# Side-chain replacements in an antibody Fv directed at a YolD-like protein

The target was the YolD-like protein from Alicyclobacillus: MAKKKQQTAVEDPESRINGLTEAEWHEISVLIGEAIEAETPVRITLKSKLGDKVLEGVPFVKDSRLYLRSEEGSTVQVPLERMAKVEEAVRY

The starting Fv, with heavy chain (HC) and light chain (LC) each numbered sequentially, was: VH: EVQLVQSGAEVKKPGESLKISCKGSGYLFDVYYSGWVRQMPGKGLEWMGDIIPVLGTITYSEKFKVQVTISADKSISTAYLQWSSLKASDTAMYYCARLKPIRGPPGGRWPQYWGQGTLVTVSS VL: DIVMTQTPLSLSVTPGQPASISCRSSQSLVYSNGINGLHWYLQKPGQSPQLLIYKASNRASGVPDRFSGSGSGTDFTLKISRVEAEDVGVYYCSQTLQLPLTFGQGTKVEIK

Computed backbone of the complex, before any changes:
Amino acid sequence: MAKKKQQTAVEDPESRINGLTEAEWHEISVLIGEAIEAETPVRITLKSKLGDKVLEGVPFVKDSRLYLRSEEGSTVQVPLERMAKVEEAVRY
Amino acid sequence: EVQLVQSGAEVKKPGESLKISCKGSGYLFDVYYSGWVRQMPGKGLEWMGDIIPVLGTITYSEKFKVQVTISADKSISTAYLQWSSLKASDTAMYYCARLKPIRGPPGGRWPQYWGQGTLVTVSS
Amino acid sequence: DIVMTQTPLSLSVTPGQPASISCRSSQSLVYSNGINGLHWYLQKPGQSPQLLIYKASNRASGVPDRFSGSGSGTDFTLKISRVEAEDVGVYYCSQTLQLPLTFGQGTKVEIK
């Protein structure tokens, strides 16, 4: 089935992060890579039609997909196409 | 575990086309640069260019810009290096690499993990 | 393009003795944030290159502590405190201050 990604790029919640520049993706890849290696938590902001969603957890990769593990041990897959921002999570 | 596995050695004649591949696993293929490095027989290393698949952005060394095409297929985590018409001077070892971005200045990145290499021999 | 010049181009070392390889760049490799965009690789015979040192002085994972990198700006040094048989191969420096990424000519290290 052929998907019409171009005609839905603006309103499609599965659209990749079309507005991000190479520099913005460069920074995201640095932060995620560092957090995976250090096993430290991040905050990931996801864009969607219903507003931004924020996920927190320790990132890891399985089967070439990105996941976050919460402090409680639950995991959630992070859709790369909706990532708008990644930050170091501060713990006290 | 990060792995880069390249397609096998090639023996070709001048004028033939060729597309060699590099499959990445154990990391987020789409958000890292996949780069290509040439090593001519008995010579050093030359960066040819790279791609960041999520954006589709391709950067070429000016030396190689008109000689090769770099591409990727995100669905199978694979980067490609392609010639439309090989020359004997294209005889070389070709490595792919996952490039680590450097914090700060935009565009900075260095080869961190390397594939095993693909030997391309072009002779009549 | 930033030219990377290595010296010596060939080095023959008695096992257990130190070795030192120099890399000089045609421009400063210091980014505005103070980081040196200079990296070292070893290509062992018949193998692909492997990262040894990144950002001038940081050892890559799994690299023995007999390898050390130093220097800043335009002058950088790779030192091997005690050369072992497994250290033979060609050593390359590389800069990532600006595109195109460039490598030195290589230094071949052999055991005598």
């Amino acid at each position: 089935m052929a998907k019409k990604k171009q005609q839905t790029a603006v309103e499609d919640p599965e659209s990749r992060i079309n507005g991000l520049t190479e520099a913005e993706w460069h920074e995201i890849s640095v932060l995620i890579g560092e957090a995976i290696e250090a096993e430290t938590p991040v905050r990931i902001t996801l864009k969607s039609k219903l507003g931004d969603k924020v996920l927190e957890g320790v990132p890891f990769v399985k089967d070439s997909r990105l996941y976050l593990r919460s402090e409680e041990g639950s995991t959630v897959q992070v859709p790369l196409e909706r990532m708008a921002k990644v930050e170091e999570a501060v713990r006290y | 575990e990060v792995q880069l596995v390249q397609s096998g050695a090639e023996v070709k004649k001048p004028g033939e086309s060729l597309k060699i591949s590099c499959k990445g696993s154990g990391y987020l293929f789409d958000v890292y640069y996949s780069g290509w490095v040439r090593q001519m027989p008995g010579k050093g290393l030359e960066w040819m260019g790279d791609i960041i698949p999520v954006l589709g952005t391709i950067t070429y060394s000016e030396k190689f810009k008109v000689q090769v095409t770099i591409s990727a297929d995100k669905s199978i985590s694979t980067a490609y290096l392609q010639w439309s018409s090989l020359k004997a001077s294209d005889t070389a070892m070709y490595y792919c690499a996952r490039l680590k971005p450097i914090r700060g200045p935009p565009g900075g990145r260095w080869p961190q993990y390397w594939g095993q290499g693909t030997l391309v021999t072009v002779s009549s | 393009d930033i030219v990377m010049t290595q010296t010596p181009l060939s080095l023959s070392v008695t096992p257990g003795q130190p070795a030192s390889i120099s890399c000089r760049s045609s421009q400063s490799l210091v980014y505005s944030n103070g980081i040196n965009g200079l990296h070292w690789y070893l290509q062992k015979p018949g193998q692909s290159p492997q990262l040894l040192i990144y950002k001038a002085s940081n050892r890559a994972s799994g690299v023995p502590d007999r390898f050390s990198g130093s220097g800043s700006g335009t002058d950088f040094t790779l030192k091997i405190s005690r050369v072992e048989a497994e250290d033979v191969g060609v050593y390359y420096c590389s800069q990532t201050l600006q595109l195109p990424l460039t490598f030195g000519q290589g230094t071949k290290v052999e055991i005598k």

All structures and effects described here were predicted by a model, not measured, and real binding may differ.

## 1. HC R109N

The replacement R109N in CDR-H3 was predicted to destabilize the complex. HC R109 had formed a salt bridge with target E22, which the shorter, neutral asparagine could not reproduce. That loss may have mattered, but the mutant could not be placed reliably on the target, so the explanation was tentative. The starting design remained the template, meaning the best design so far.

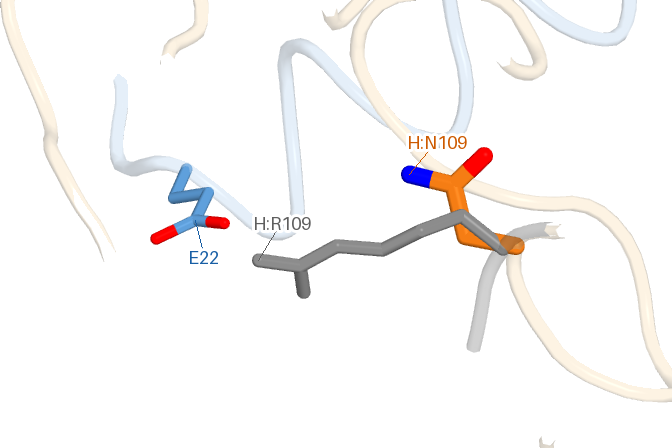
HC R109N near target E22, with the old side chain in gray, the new one in orange and the target in blue. Dashes in these pictures mark polar contacts in a single prediction; the description keeps to bonds found in a majority of the models.

## 2. HC Y27F and T57S

Together, Y27F in CDR-H1 and T57S in CDR-H2 left predicted affinity about the same. Either aromatic ring at HC position 27 only grazed target V61 and S64. HC S57 formed a hydrogen bond to target E22, which threonine had scarcely reached. The Fv also shifted, giving target S29 a backbone hydrogen bond with HC V31 and packing from HC P101. These added contacts brought no net benefit, and neither replacement was kept.

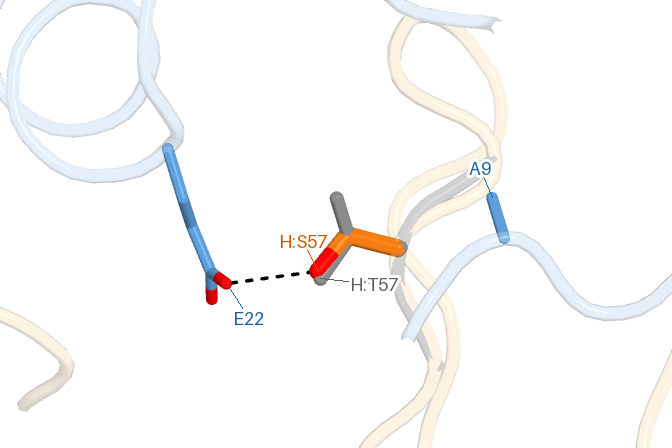
HC T57S with target A9 and E22.

## 3. HC P101T and G108N

The CDR-H3 pair P101T and G108N was predicted to be harmless, though no improvement. In the template, HC P101 rested against target H26 and V30, while HC G108 lay at the fringe of H26. The mutant's position on the target was uncertain, making this weak evidence that either site tolerated a polar side chain. The template was retained.

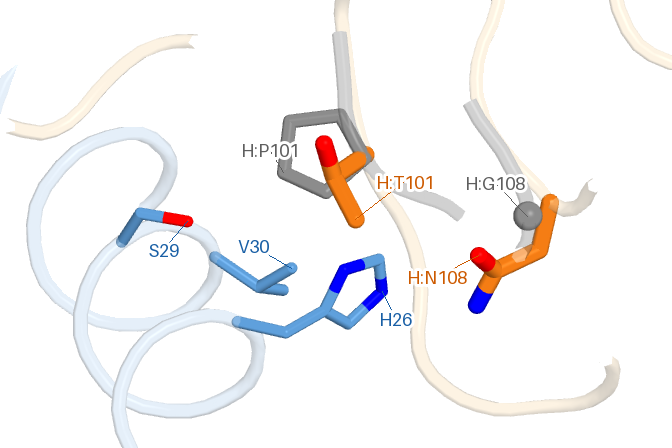
HC P101T and G108N, overlaid on the template's pose, with target H26, S29 and V30.

## 4. HC P105V

Predicted affinity increased greatly with P105V in CDR-H3. Proline had only brushed target H26, whereas valine made a backbone hydrogen bond to it. Replacing proline frees a backbone NH and relaxes the chain's geometry, which plausibly let the loop settle against the target helix. Elsewhere, HC Y32 and P101 gained packing against target S29, and Y32 also hydrogen-bonded to its backbone. The salt bridge between HC R109 and target E22 disappeared, so it was evidently dispensable in this arrangement. This mutant became the template.

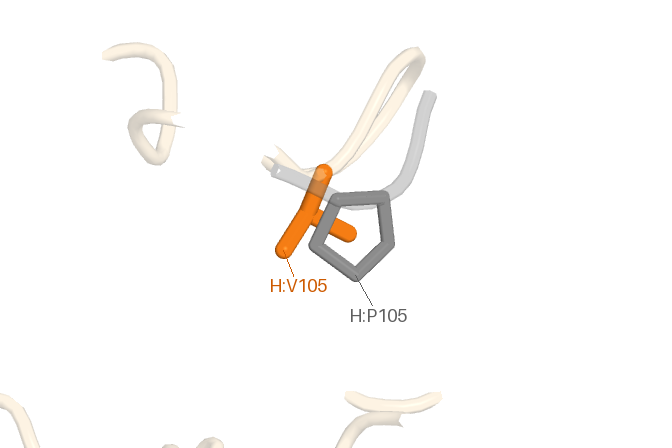
Close-up of HC P105V.

## 5. HC G26I

With G26I in CDR-H1, the modelled interaction got weaker. Glycine and isoleucine both made only marginal contact with target V61, so the contacts did not explain the result. The loop may have needed a backbone conformation that is easy for glycine and strained for a β-branched residue. Glycine was kept.

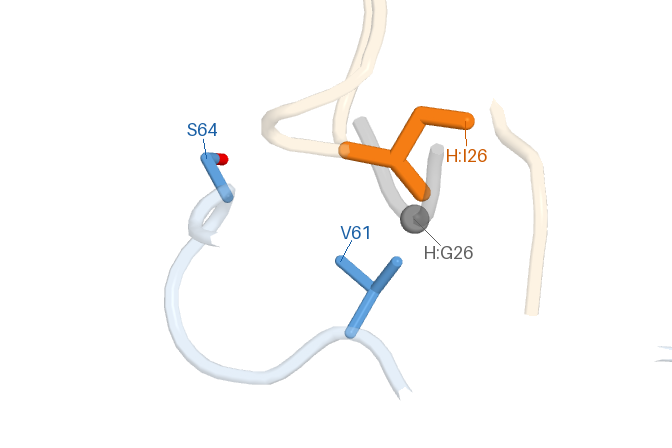
HC G26I with target V61 and S64.

## 6. HC P106A

P106A in CDR-H3 was predicted to be very harmful. HC P106 had lightly touched target A23 and H26, and alanine made no consistent contact. So small a loss seemed insufficient for so large an effect. More likely, the proline ring held the loop in a shape that presented its neighbours to the target. The replacement was discarded.

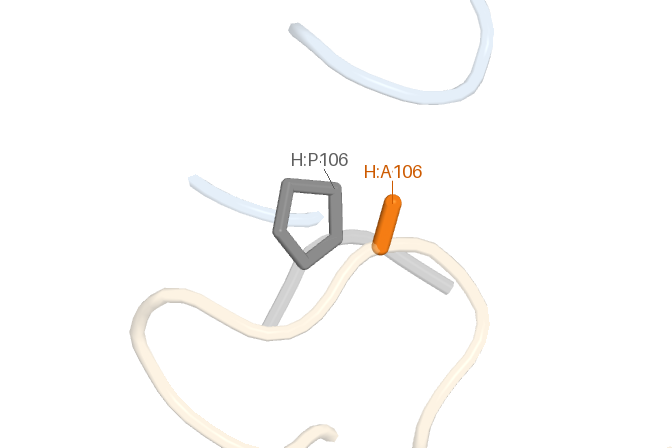
Close-up of HC P106A.

## 7. HC L28I

Predicted affinity was lower for the CDR-H1 replacement L28I. HC L28 had nestled among target I32, V61, R65 and L66. Isoleucine kept most of this largely hydrophobic patch but exchanged R65 for target L80. Because the two side chains are isomers, shape was the probable cause, with branching nearer the backbone fitting less well. Leucine stayed in the template.

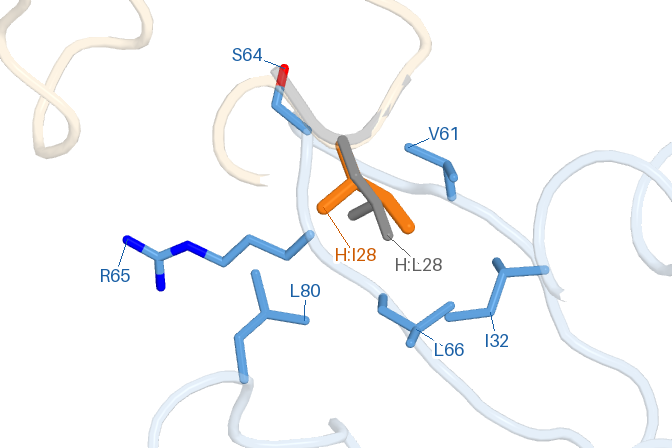
HC L28I among target I32, V61, R65, L66 and L80.

## 8. HC P101L

Introducing P101L into CDR-H3 weakened the modelled interaction. Proline had lain across target H26, S29 and V30, whereas leucine reached only H26 and V30. The Fv moved, and HC Y32 lost its hydrogen bond and packing at target S29. New backbone hydrogen bonds, from HC V31 to target S29 and from HC G104 to target E27, apparently did not compensate. The larger side chain may have kept the loops from seating closely, and it was not adopted.

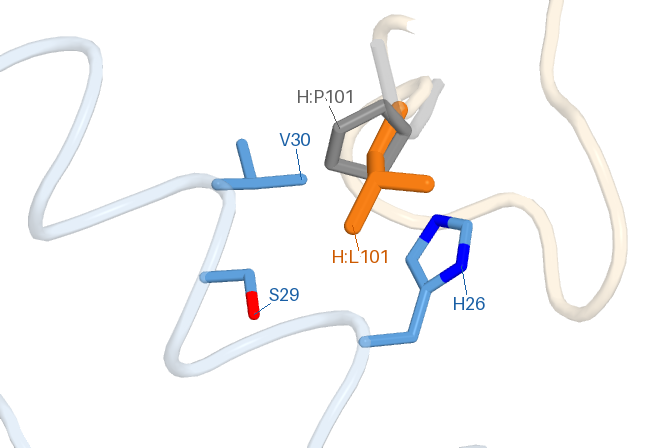
HC P101L with target H26, S29 and V30.

## 9. HC V31I and L55P

Combining V31I in CDR-H1 with L55P in CDR-H2 made little difference to predicted affinity. HC V31 had packed against target W25 and S29. Isoleucine instead contacted target S29, I32 and L80 and made a backbone hydrogen bond to S29. At HC position 55, proline kept leucine's contact with target W25 but lost that with E22.

In the shifted complex, HC L28, G104 and P106 gained contacts with target L80, E27 and A23, respectively, while HC Y32 released target S29 and HC Y33 lost its hydrogen bond to target E22. Gains and losses may have cancelled, but the share of each replacement could not be separated. The template was unchanged.

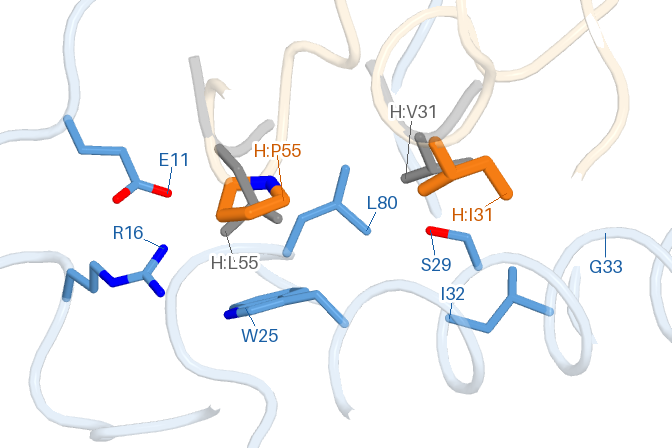
HC V31I and L55P with target residues including W25, S29, I32 and L80.

## 10. HC V31S

V31S in CDR-H1 was predicted to destabilize the complex severely. Serine still touched target W25 and made a backbone hydrogen bond with it, but lost valine's packing against target S29. As the Fv repositioned, HC Y32 and P101 also lost hold of S29, although HC G104 gained a backbone hydrogen bond to target E27. A small polar side chain probably covered the surface beside the tryptophan poorly. Valine was retained.

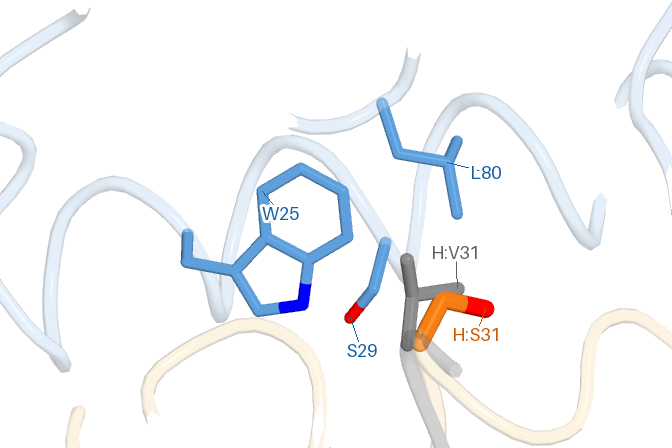
HC V31S with target W25, S29 and L80.

## 11. HC V31Q and Y32Q

Predicted affinity decreased sharply when V31Q and Y32Q were made together in CDR-H1. HC Q31 packed against target W25 and L80, and a backbone hydrogen bond replaced valine's packing at target S29. HC Q32 hydrogen-bonded to S29 but lacked the packing that tyrosine had supplied. In the altered pose, HC P101 also left S29, while HC G104 and P106 picked up target E27 and A23. Flexible polar groups seemed a poor substitute for close packing on this helix, although neither replacement could be blamed alone. Both were dropped.

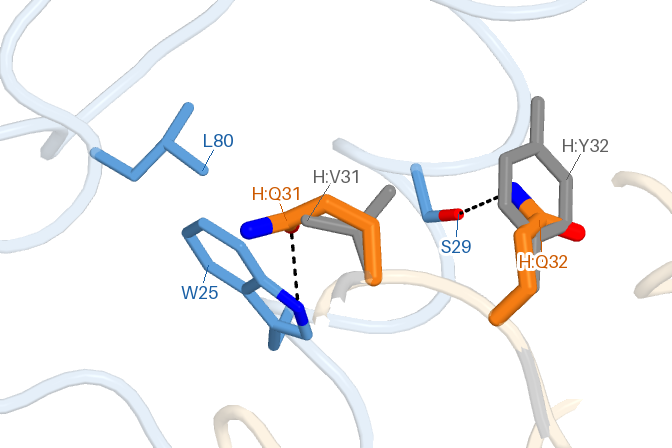
HC V31Q and Y32Q with target W25, S29 and L80.

## 12. HC P101Y

The modelled interaction became much weaker with P101Y in CDR-H3. Tyrosine contacted target H26, S29 and V30, just as proline had, but the Fv was displaced. The hydrogen bonds from HC Y32 to target S29 and from HC I102 to target H26 were lost. HC R103 traded its salt bridge with target E88 for one with E27, and HC Y33 came to rest on H26. As with leucine, extra bulk appeared to disturb the surrounding contacts, so proline stayed.

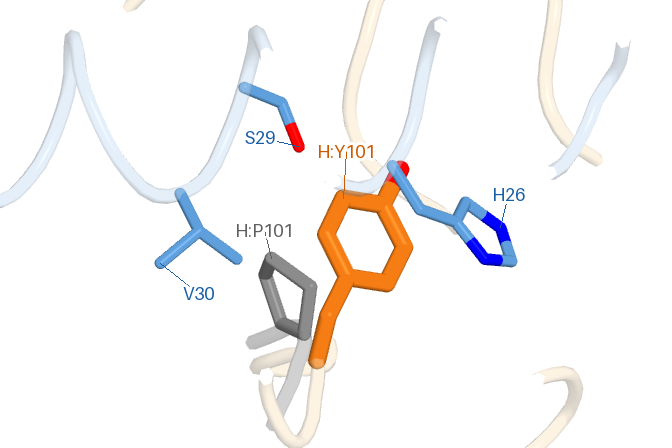
HC P101Y with target H26, S29 and V30.

## 13. HC R103N

For R103N in CDR-H3, predicted affinity was far lower. HC R103 had lain along target V30 and formed salt bridges with target E34 and E88. Asparagine packed against target E27 and V30 but had neither the charge nor the reach for those bridges. The pose also changed, separating HC Y32 from target S29. Loss of the charge pairing was the likeliest cause, and arginine was kept.

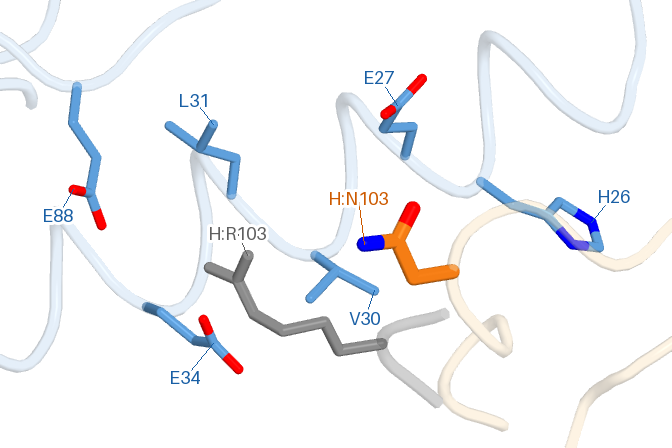
HC R103N with target residues including E27, V30, E34 and E88.

## 14. HC Y33E and I102V

Y33E in CDR-H1 and I102V in CDR-H3 were jointly predicted to be harmless. HC Y33 had hydrogen-bonded to target E22, whereas glutamate, carrying the same charge as E22, found no stable partner. HC V102 preserved the backbone hydrogen bond to target H26, a contact that needs no particular side chain. A shift of the Fv brought HC I52, G104 and P106 into contact with target E22, E27 and A23, respectively, perhaps offsetting the lost bond. Offering no advantage, the pair was not carried forward.

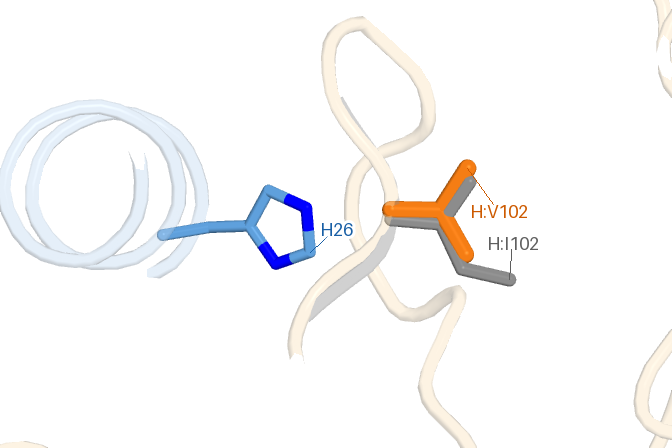
HC I102V with target H26.

## 15. HC K100R and W110Y

The CDR-H3 replacements K100R and W110Y were predicted to stabilize the complex. Arginine at HC position 100 kept lysine's salt bridge with target E37, and neither aromatic residue at HC position 110 made lasting contact with the target. The contacts therefore left the gain unexplained. Arginine may have paired more favourably with the carboxylate, or tyrosine may have supported the loop better, but their effects were not separated. Both entered the template.

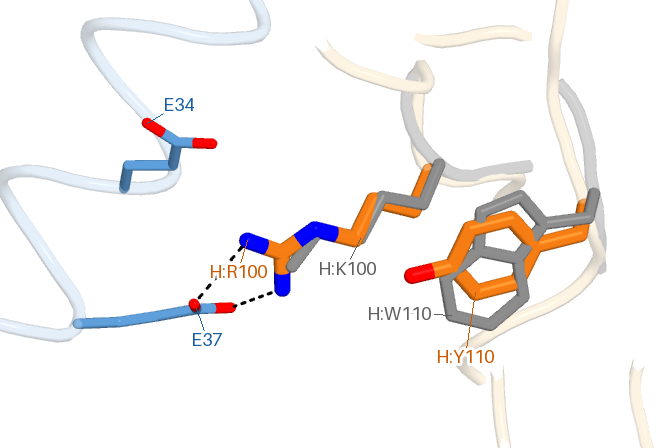
HC K100R and W110Y with target E34 and E37.

## 16. HC V31I

Made alone in CDR-H1, V31I was predicted to be helpful. Isoleucine packed against target W25 and S29, as valine had. Its additional carbon presumably filled the same site more completely, consistent with the poor results of the mutants carrying serine or glutamine there. L55P may have masked this benefit in mutant 9, although that mutant had a different template. The replacement was kept.

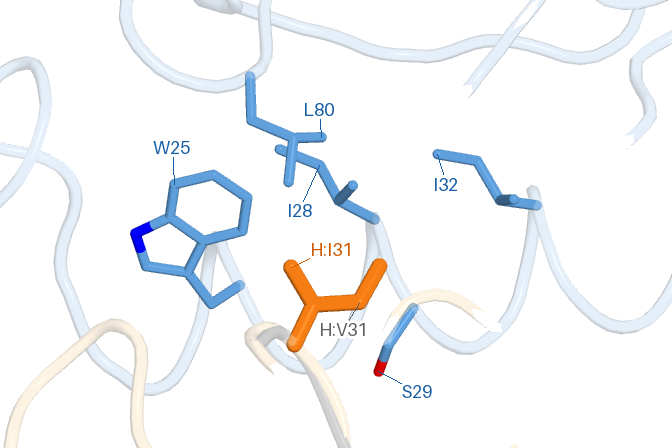
HC V31I with target W25, I28, S29, I32 and L80.

## The resulting design and the target's preferences

The best design overall was mutant 16, which carried HC V31I, K100R, P105V and W110Y with an unaltered LC and had far higher predicted affinity than the starting Fv: VH: EVQLVQSGAEVKKPGESLKISCKGSGYLFDIYYSGWVRQMPGKGLEWMGDIIPVLGTITYSEKFKVQVTISADKSISTAYLQWSSLKASDTAMYYCARLRPIRGVPGGRYPQYWGQGTLVTVSS VL: DIVMTQTPLSLSVTPGQPASISCRSSQSLVYSNGINGLHWYLQKPGQSPQLLIYKASNRASGVPDRFSGSGSGTDFTLKISRVEAEDVGVYYCSQTLQLPLTFGQGTKVEIK

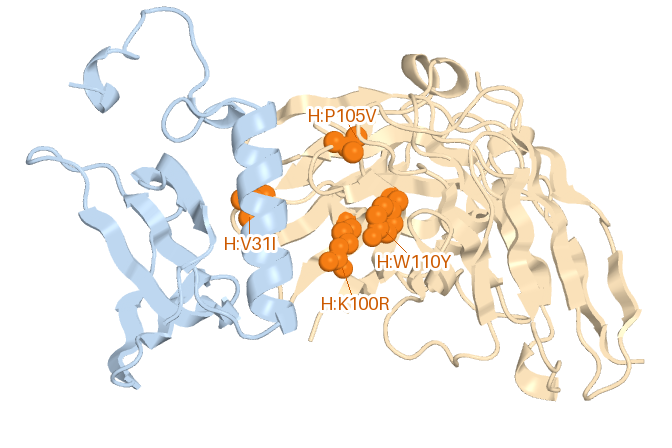
The whole final complex, with the target in pale blue, the Fv in pale orange and side chains that differ from the start as orange spheres.

The final interface was modelled with confidence and was carried by the HC loops, mainly along the helical target surface from E22 to E37. The predictions favored nonpolar packing at its centre: isoleucine at HC 31 against target W25 and S29, compact proline at HC 101 against target H26, S29 and V30, and leucine at HC 28 in the adjoining patch around target I32, V61 and L66. HC V54 and L55 also covered target W25, and HC Y32 hydrogen-bonded to the backbone of target S29 and G33, although none of these three was tested alone.

At the target's acidic residues, the predictions favored long, positively charged side chains, most clearly HC R103 against target E34 and E88, along with HC R100 against target E37. They also favored a CDR-H3 shape that let the backbone at HC 102 and 105 hydrogen-bond to target H26, with valine at 105 and proline retained at 106.

The predictions argued against serine at HC 31, paired glutamines at HC 31 and 32, bulky residues at HC 101, isoleucine at HC 26 or 28, and a short neutral side chain at HC 103. Extra hydrogen bonds did not raise predicted affinity when they came at the expense of packing around target S29.